# Designing a nanobody against TusB

The target is the sulfurtransferase complex subunit TusB from Nitrospirota.

Target sequence: MKRILHILKRKDDAGAVEVIRAQAESNEVTVLLIQEAVDLELQGMKAKVVALAEDAKNQKAFHPQIGYKEMLDYILDSETVVTW

Starting nanobody, numbered sequentially along the chain: EVQLVESGGGLVQAGGSLRLFCAASGFTFSDYIMAWLRQAPGKRREWVALIDWAGNPEYADSVKDRFTISRDNAKNTVSLQMNSLKPEDTAIYFCARLNRNIVLLWGQGTQVTVSS

Backbone model:
Amino acid sequence: MKRILHILKRKDDAGAVEVIRAQAESNEVTVLLIQEAVDLELQGMKAKVVALAEDAKNQKAFHPQIGYKEMLDYILDSETVVTW
Amino acid sequence: EVQLVESGGGLVQAGGSLRLFCAASGFTFSDYIMAWLRQAPGKRREWVALIDWAGNPEYADSVKDRFTISRDNAKNTVSLQMNSLKPEDTAIYFCARLNRNIVLLWGQGTQVTVSS
Repeated sequence: MKRILHILKRKDDAGAVEVIRAQAESNEVTVLLIQEAVDLELQGMKAKVVALAEDAKNQKAFHPQIGYKEMLDYILDSETVVTW
Repeated sequence: EVQLVESGGGLVQAGGSLRLFCAASGFTFSDYIMAWLRQAPGKRREWVALIDWAGNPEYADSVKDRFTISRDNAKNTVSLQMNSLKPEDTAIYFCARLNRNIVLLWGQGTQVTVSS
């Protein structure tokens, strides 16, 4: 079991979502939504999903928002970081 | 080429002070969040302080009120003033940058050793 951070930038990357969903079944997965992806709603996923507050400003939030310090904690605590 | 070069490390007694410097080159410095990370022997690398492109700092709880991060966008430098140093602060300290795509890059590091 690995601690894996996935960073999504786009709303329309269905391939990335499929990979993340599969990895979440057997790993400790966190998904960080940035840029256009911050308003994406990810349902039915065994992962912790968070959005970067700086990018989600003044938008409807489906997921909890984090700042840069929490983001650094995730990056440094993860064994693998994947950016889509 | 992107370079982050740390300096100012050394041996200091507990309760002492030290100032670290980082010289950055090869990128548009003002576009990046800058940070100091540290790694003690046998431990994971952890963030210590960060400063965003507007100059707003944030600190880990373990160093809050003792350390001060600052940046000079005209000189492409970031510094870390470390006061009231403790043996637990002994580590290699790394200057790091973080771009808007959340890609973290750090330099070679500078050793800080705090003797009791």

Every structure and outcome here comes from a computer model of the interface, so binding is predicted rather than measured.

## CDR1 and CDR3 at the target surface

The first candidate makes the replacement Ile33Phe in the binder's CDR1, where isoleucine rests against Tyr68 on a target helix. Predicted binding is weaker than for the starting sequence, which remains the template, the design on which new candidates are built. Phenylalanine still meets Tyr68 but finds no new partner, so its larger ring may simply fit less well.

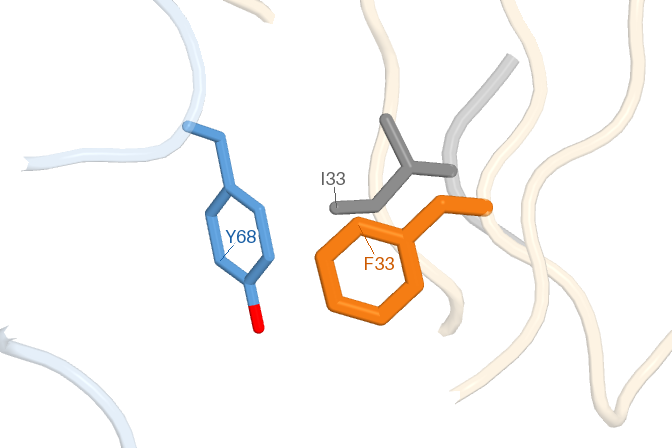
Ile33Phe beside target Tyr68, with the old side chain in gray, the new one in orange and target residues in blue. In every panel, a dashed line is a polar contact in that particular model; some don't hold up in repeat predictions, and the text doesn't count them.

The next candidate combines Ile33Val with Arg100Ser and Ile102Gly in CDR3. Ile33 touches target Tyr68, Arg100 grazes target Ile34 and Gln35, and Ile102 lies against target Ile7, Ile34, Met71 and Ile75. Predicted binding is stronger, and this becomes the template. Val33 keeps the Tyr68 contact, the Ser100 backbone hydrogen-bonds to Gln35, and Gly102 only skims its old neighbors, while binder Leu104 now reaches target Leu76. Smaller residues may let the loop settle better, though no single replacement can take the credit.

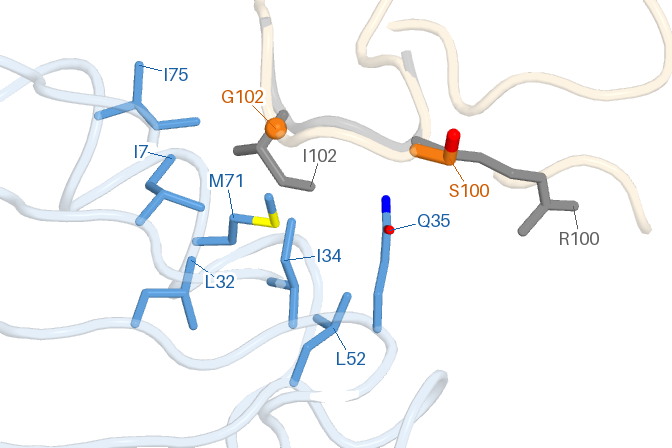
Ile102Gly and Arg100Ser near target Ile7, Ile34, Gln35, Met71 and Ile75.

Glu58Gln in CDR2 is then paired with Leu98Ala in CDR3. The glutamate lies against target Lys69, and the leucine against target Tyr68 and Met71. The pair gives much weaker predicted binding and is dropped. The model cannot place this binder reliably, so there are no new contacts to read. Losing a negative charge beside lysine, losing hydrophobic bulk, or both could be responsible.

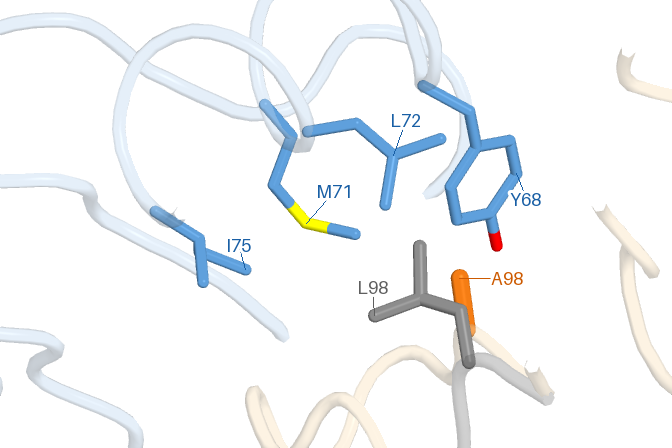
Leu98Ala among target Tyr68, Met71, Leu72 and Ile75.

Asn101Asp changes a CDR3 residue that hydrogen-bonds to Gln35 in a target loop. Predicted binding is about the same, so the template keeps asparagine. The aspartate only brushes target Ile7, Lys9, Ile34, Gln35 and Thr83, and binder Glu58 loses its contact with target Lys69. Although the new charge is near Lys9, it forms no salt bridge in this model.

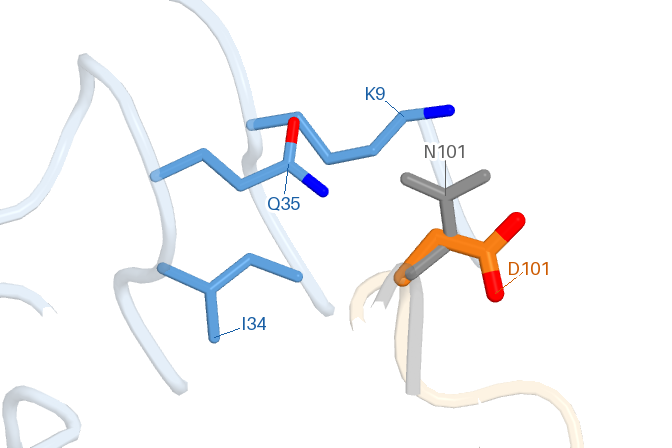
Asn101Asp near target Lys9, Ile34 and Gln35.

Another candidate joins Glu58Gln to Leu98Phe, again altering the contacts with target Lys69 and with Tyr68 and Met71. Here predicted binding is weaker, and the template stands. Phe98 adds target Leu72 to its partners, but Gln58 scarcely reaches Lys69. Binder Leu50 loses target Tyr68 and Leu72, and Ser100 loses its backbone hydrogen bond, so the ring may be crowding its neighbors. With Gln58 common to both candidates, phenylalanine is nevertheless tolerated better than alanine at position 98.

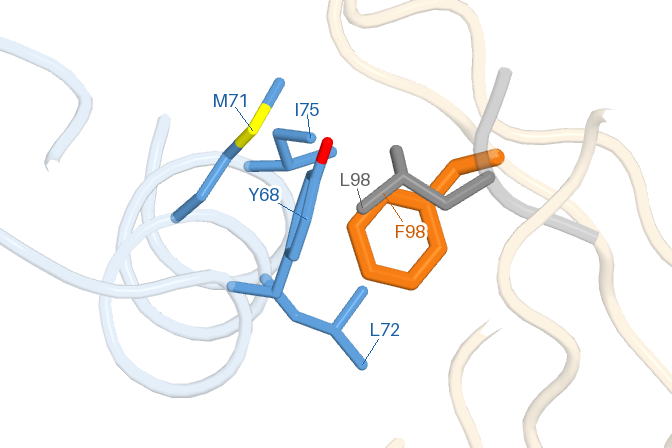
Leu98Phe among target Tyr68, Met71, Leu72 and Ile75.

Tyr32Asp replaces a CDR1 residue that has no consistent contact with the target. Stronger binding is predicted, and Asp32 enters the template. The aspartate also stays clear of the target, but binder Asn101 now lies against target Lys9. The effect may be indirect, through loop shape or overall charge; the contacts do not establish the cause.

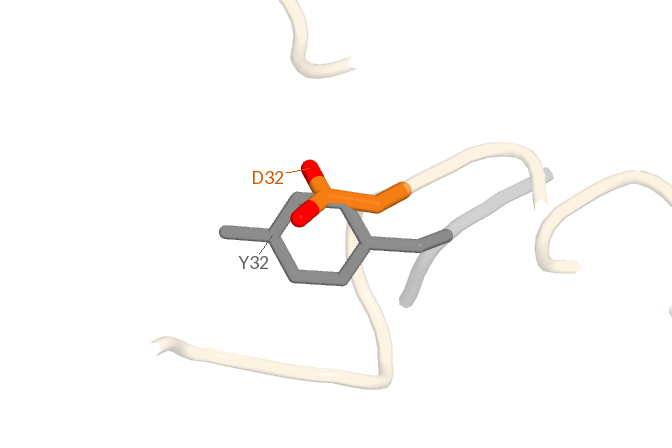
Tyr32Asp, with no target residue close enough to be drawn.

## Side chains facing the helical surface

In the current template, binder Leu98 nestles against target Met71 and Leu72. The replacement Leu98Tyr makes predicted binding much weaker and is discarded. No dependable binding arrangement emerges. A plausible reason is that a large, rigid ring with a polar hydroxyl suits this hydrophobic site poorly.

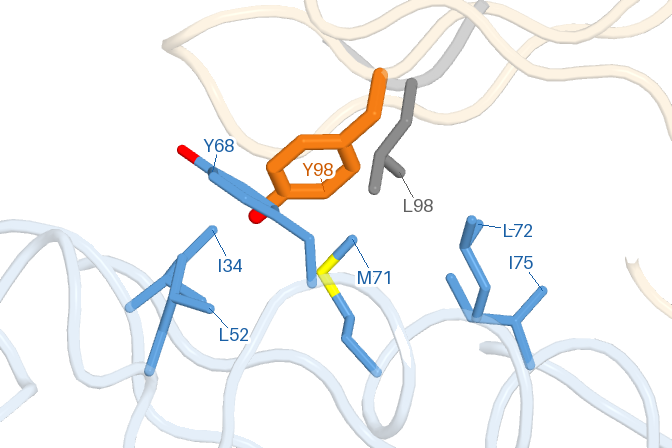
Leu98Tyr near target Tyr68, Met71, Leu72 and Ile75.

The following candidate carries Val33Thr and Ala35Gly in CDR1, along with Leu104Gly in CDR3. Val33 touches target Tyr68, Ala35 just reaches target Leu72, and Leu104 spans target Leu72, Ile75 and Leu76. Predicted binding is far weaker, and none of these is kept. The binder's position becomes uncertain. All three replacements remove nonpolar surface. The loss of Leu104 is a natural suspect given its broad contact, but it is not tested alone.

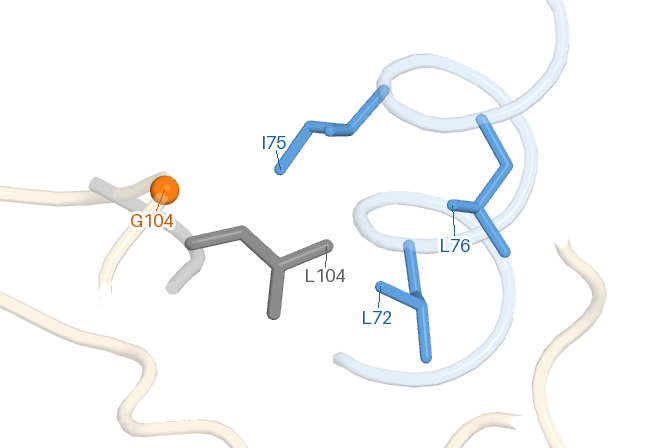
Leu104Gly facing target Leu72, Ile75 and Leu76.

Ala35Phe enlarges the binder residue that grazes target Leu72, while Asp52Val changes a CDR2 residue lying against target Tyr68. Together they yield weaker predicted binding, leaving the template as it is. Phe35 presses on Leu72, Val52 keeps Tyr68, and binder Trp106 gains target Leu76. However, the binder's framework residues Leu37 and Trp47 both lose Leu76, and Trp47 also loses its hydrogen bond to target Asp73. The added bulk may shift the framework away from the helix, at a cost that outweighs the new contacts.

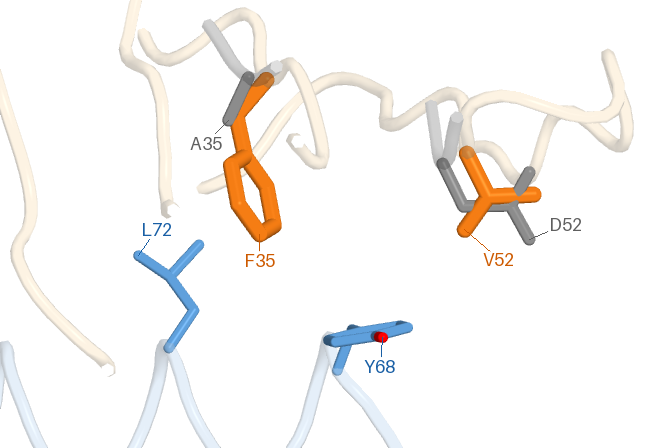
Ala35Phe and Asp52Val beside target Tyr68 and Leu72.

Leu98Val shortens the binder side chain that meets target Met71 and Leu72. The model predicts much weaker binding, so leucine stays. Valine retains Met71 but no longer rests against Leu72. Since larger rings also fare poorly here, the site seems to require leucine's particular reach and shape as well as its hydrophobicity.

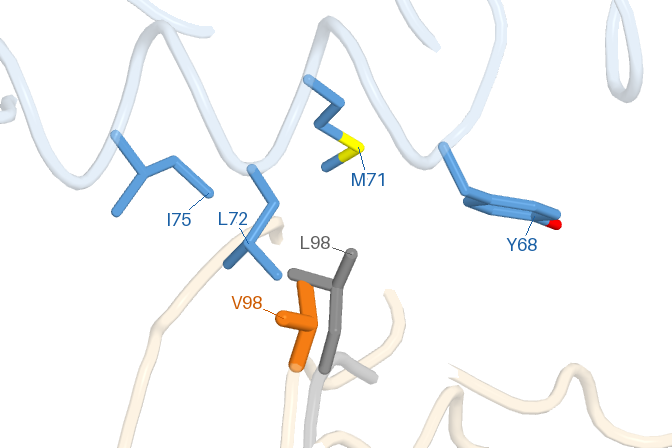
Leu98Val among target Tyr68, Met71, Leu72 and Ile75.

Trp53Thr and Glu58Ser in CDR2 are next combined with Leu98Phe. Trp53 lightly touches target Glu54, Glu58 meets target Lys69, and Leu98 meets target Met71 and Leu72. Predicted binding is again far weaker, and the combination is set aside. The model settles on no trustworthy complex, so the individual effects cannot be separated. The result does fit the earlier losses in candidates that change positions 58 and 98.

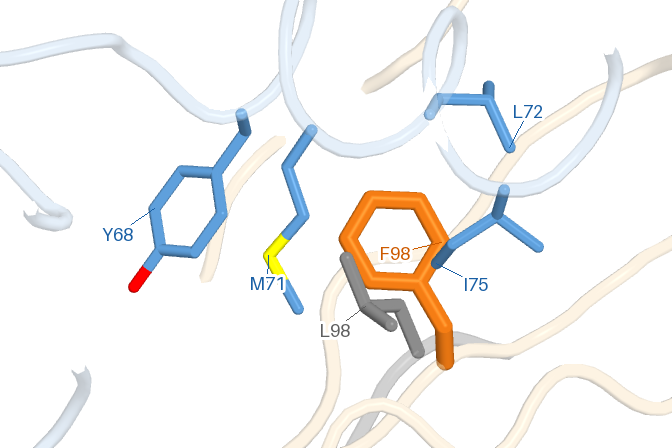
Leu98Phe within the triple replacement, near target Tyr68, Met71, Leu72 and Ile75.

## The CDR loops and the rim of the interface

One candidate pairs Phe29Val in CDR1 with Asn101Asp. Phe29 makes no lasting target contact, while Asn101 now lies against target Lys9 and hydrogen-bonds to target Gln35. Predicted binding is stronger, and both replacements join the template. Val29 stays out of the interface, whereas Asp101 keeps the hydrogen bond and forms a salt bridge with Lys9.

Pairing opposite charges is a reasonable explanation, yet Asn101Asp made no appreciable difference earlier. The binder now also carries Asp32 and Val29, either of which might help position the aspartate, and Val29 could contribute in its own right.

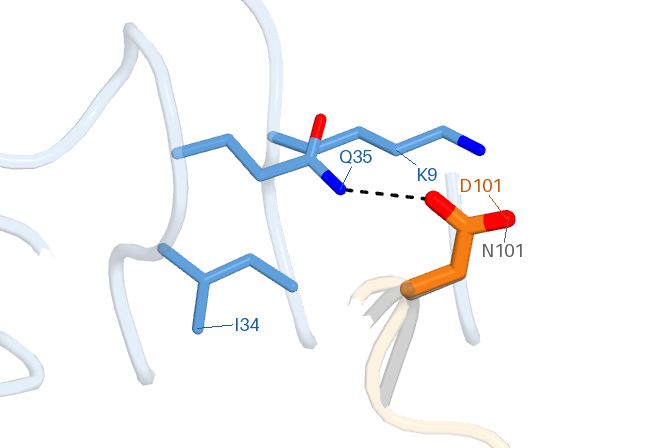
Asn101Asp, made together with Phe29Val, near target Lys9, Ile34 and Gln35.

Val103Ile lengthens a CDR3 side chain that has no regular partner on the target. Predicted binding is essentially unchanged, and the template retains valine. Isoleucine reaches Thr83 on a target strand, but this added contact appears to be worth little.

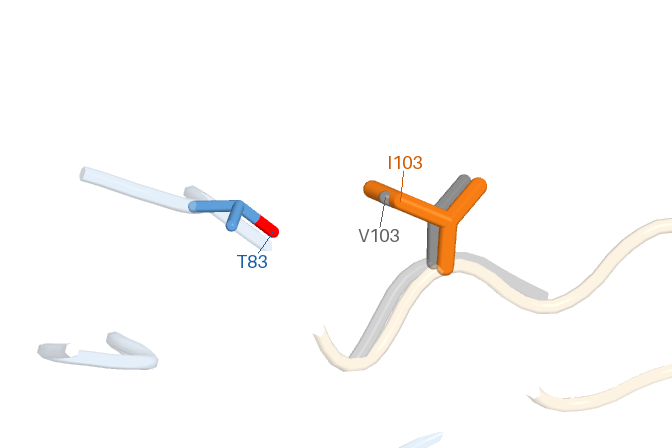
Val103Ile beside target Thr83.

Asn99Asp puts a negative charge at another CDR3 position without a consistent target contact. The candidate matches the template closely in predicted binding and is not adopted. Asp99 finds no target partner either, which suggests that extra negative charge is not useful at every position in this loop.

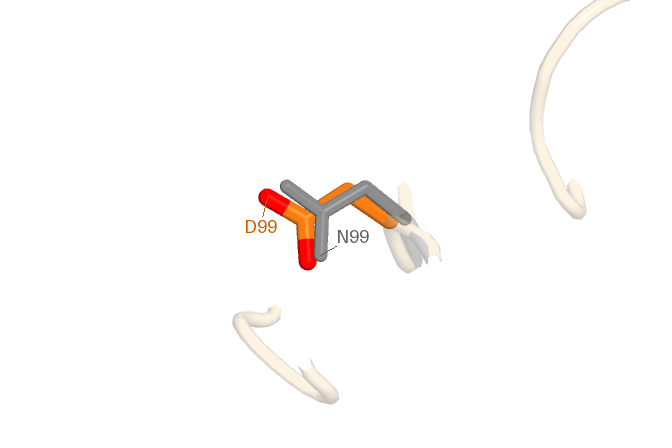
Asn99Asp, with no target residue near enough to be shown.

In CDR2, Pro57Ile replaces a proline that does not regularly engage the target. Predicted binding stays about level, so proline remains. Ile57 likewise has no partner, although binder Trp53 gains a hydrogen bond to target Tyr68 and Asp101 rests more closely against target Lys9. These adjustments bring no clear net benefit.

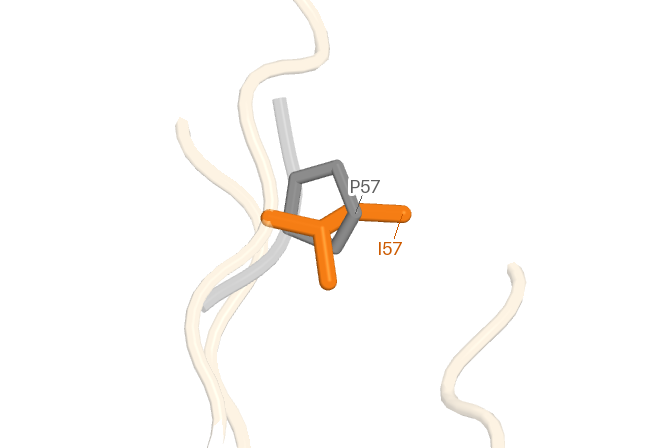
Pro57Ile, with no target residue within drawing range.

Thr28Ala in CDR1 is tried together with Val103Ile; neither original residue keeps up a contact with the target. There is little change in predicted binding, and the template is retained. Neither new residue engages the target consistently. The contact between Ile103 and target Thr83 does not recur, supporting the view that it is marginal.

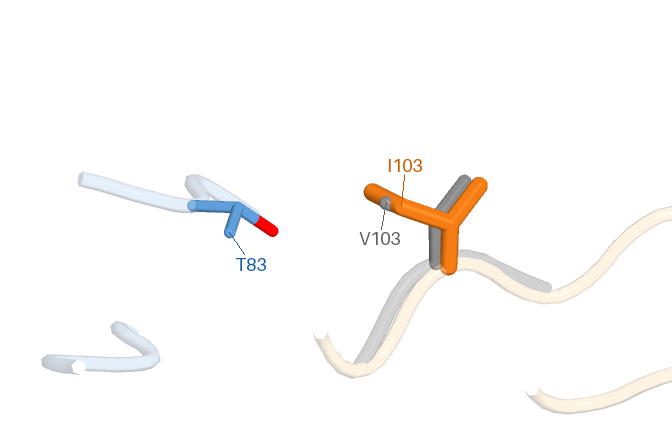
Val103Ile, made together with Thr28Ala, near target Thr83.

## The interface as a whole

The best design is the template carrying Phe29Val, Tyr32Asp, Ile33Val, Arg100Ser, Asn101Asp and Ile102Gly. Its predicted binding is much stronger than that of the starting nanobody, and the model is confident about its interface.

Its sequence: EVQLVESGGGLVQAGGSLRLFCAASGFTVSDDVMAWLRQAPGKRREWVALIDWAGNPEYADSVKDRFTISRDNAKNTVSLQMNSLKPEDTAIYFCARLNSDGVLLWGQGTQVTVSS

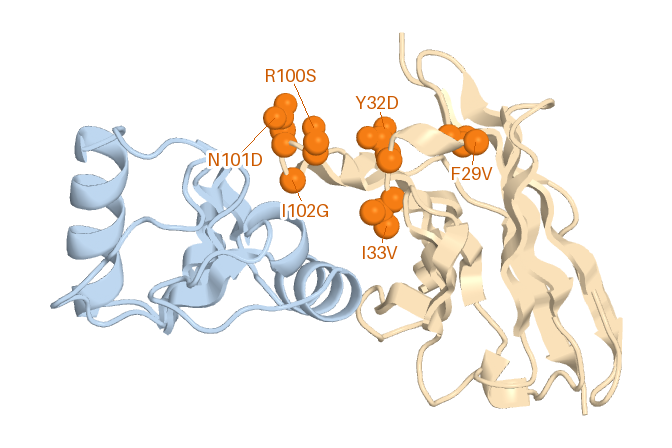
The final complex, with the target in pale blue, the binder in pale orange and side chains that differ from the start as orange spheres.

The predictions favor closely fitted hydrophobic side chains over the target's helical surface. Binder Leu98 covers Met71 and Leu72, Leu104 covers Leu72, Ile75 and Leu76, and Val33, Leu50, Asp52 and Trp53 surround Tyr68. The framework contributes too, with Leu37 and Trp47 against Leu76, though neither is varied here.

Around this core, the favored design supplies complementary polar groups. Binder Glu58 lies beside target Lys69, Arg44 forms a salt bridge with Asp77, and Trp47 and Trp53 hydrogen-bond to Asp73 and Glu54, respectively. At the target's loops, Asp101 pairs with Lys9 and joins the Ser100 backbone in bonding to Gln35. Small residues at binder positions 100 and 102 are favored as part of a combination, and aspartate at 32 helps without directly engaging the target.

The predictions argue most clearly against replacing Leu98 with a shorter or aromatic side chain, and against phenylalanine at 33. With less certainty, since these changes come only in combinations, they also discourage stripping away Leu104, neutralizing Glu58 or adding bulk at position 35 that may disturb the framework's contacts.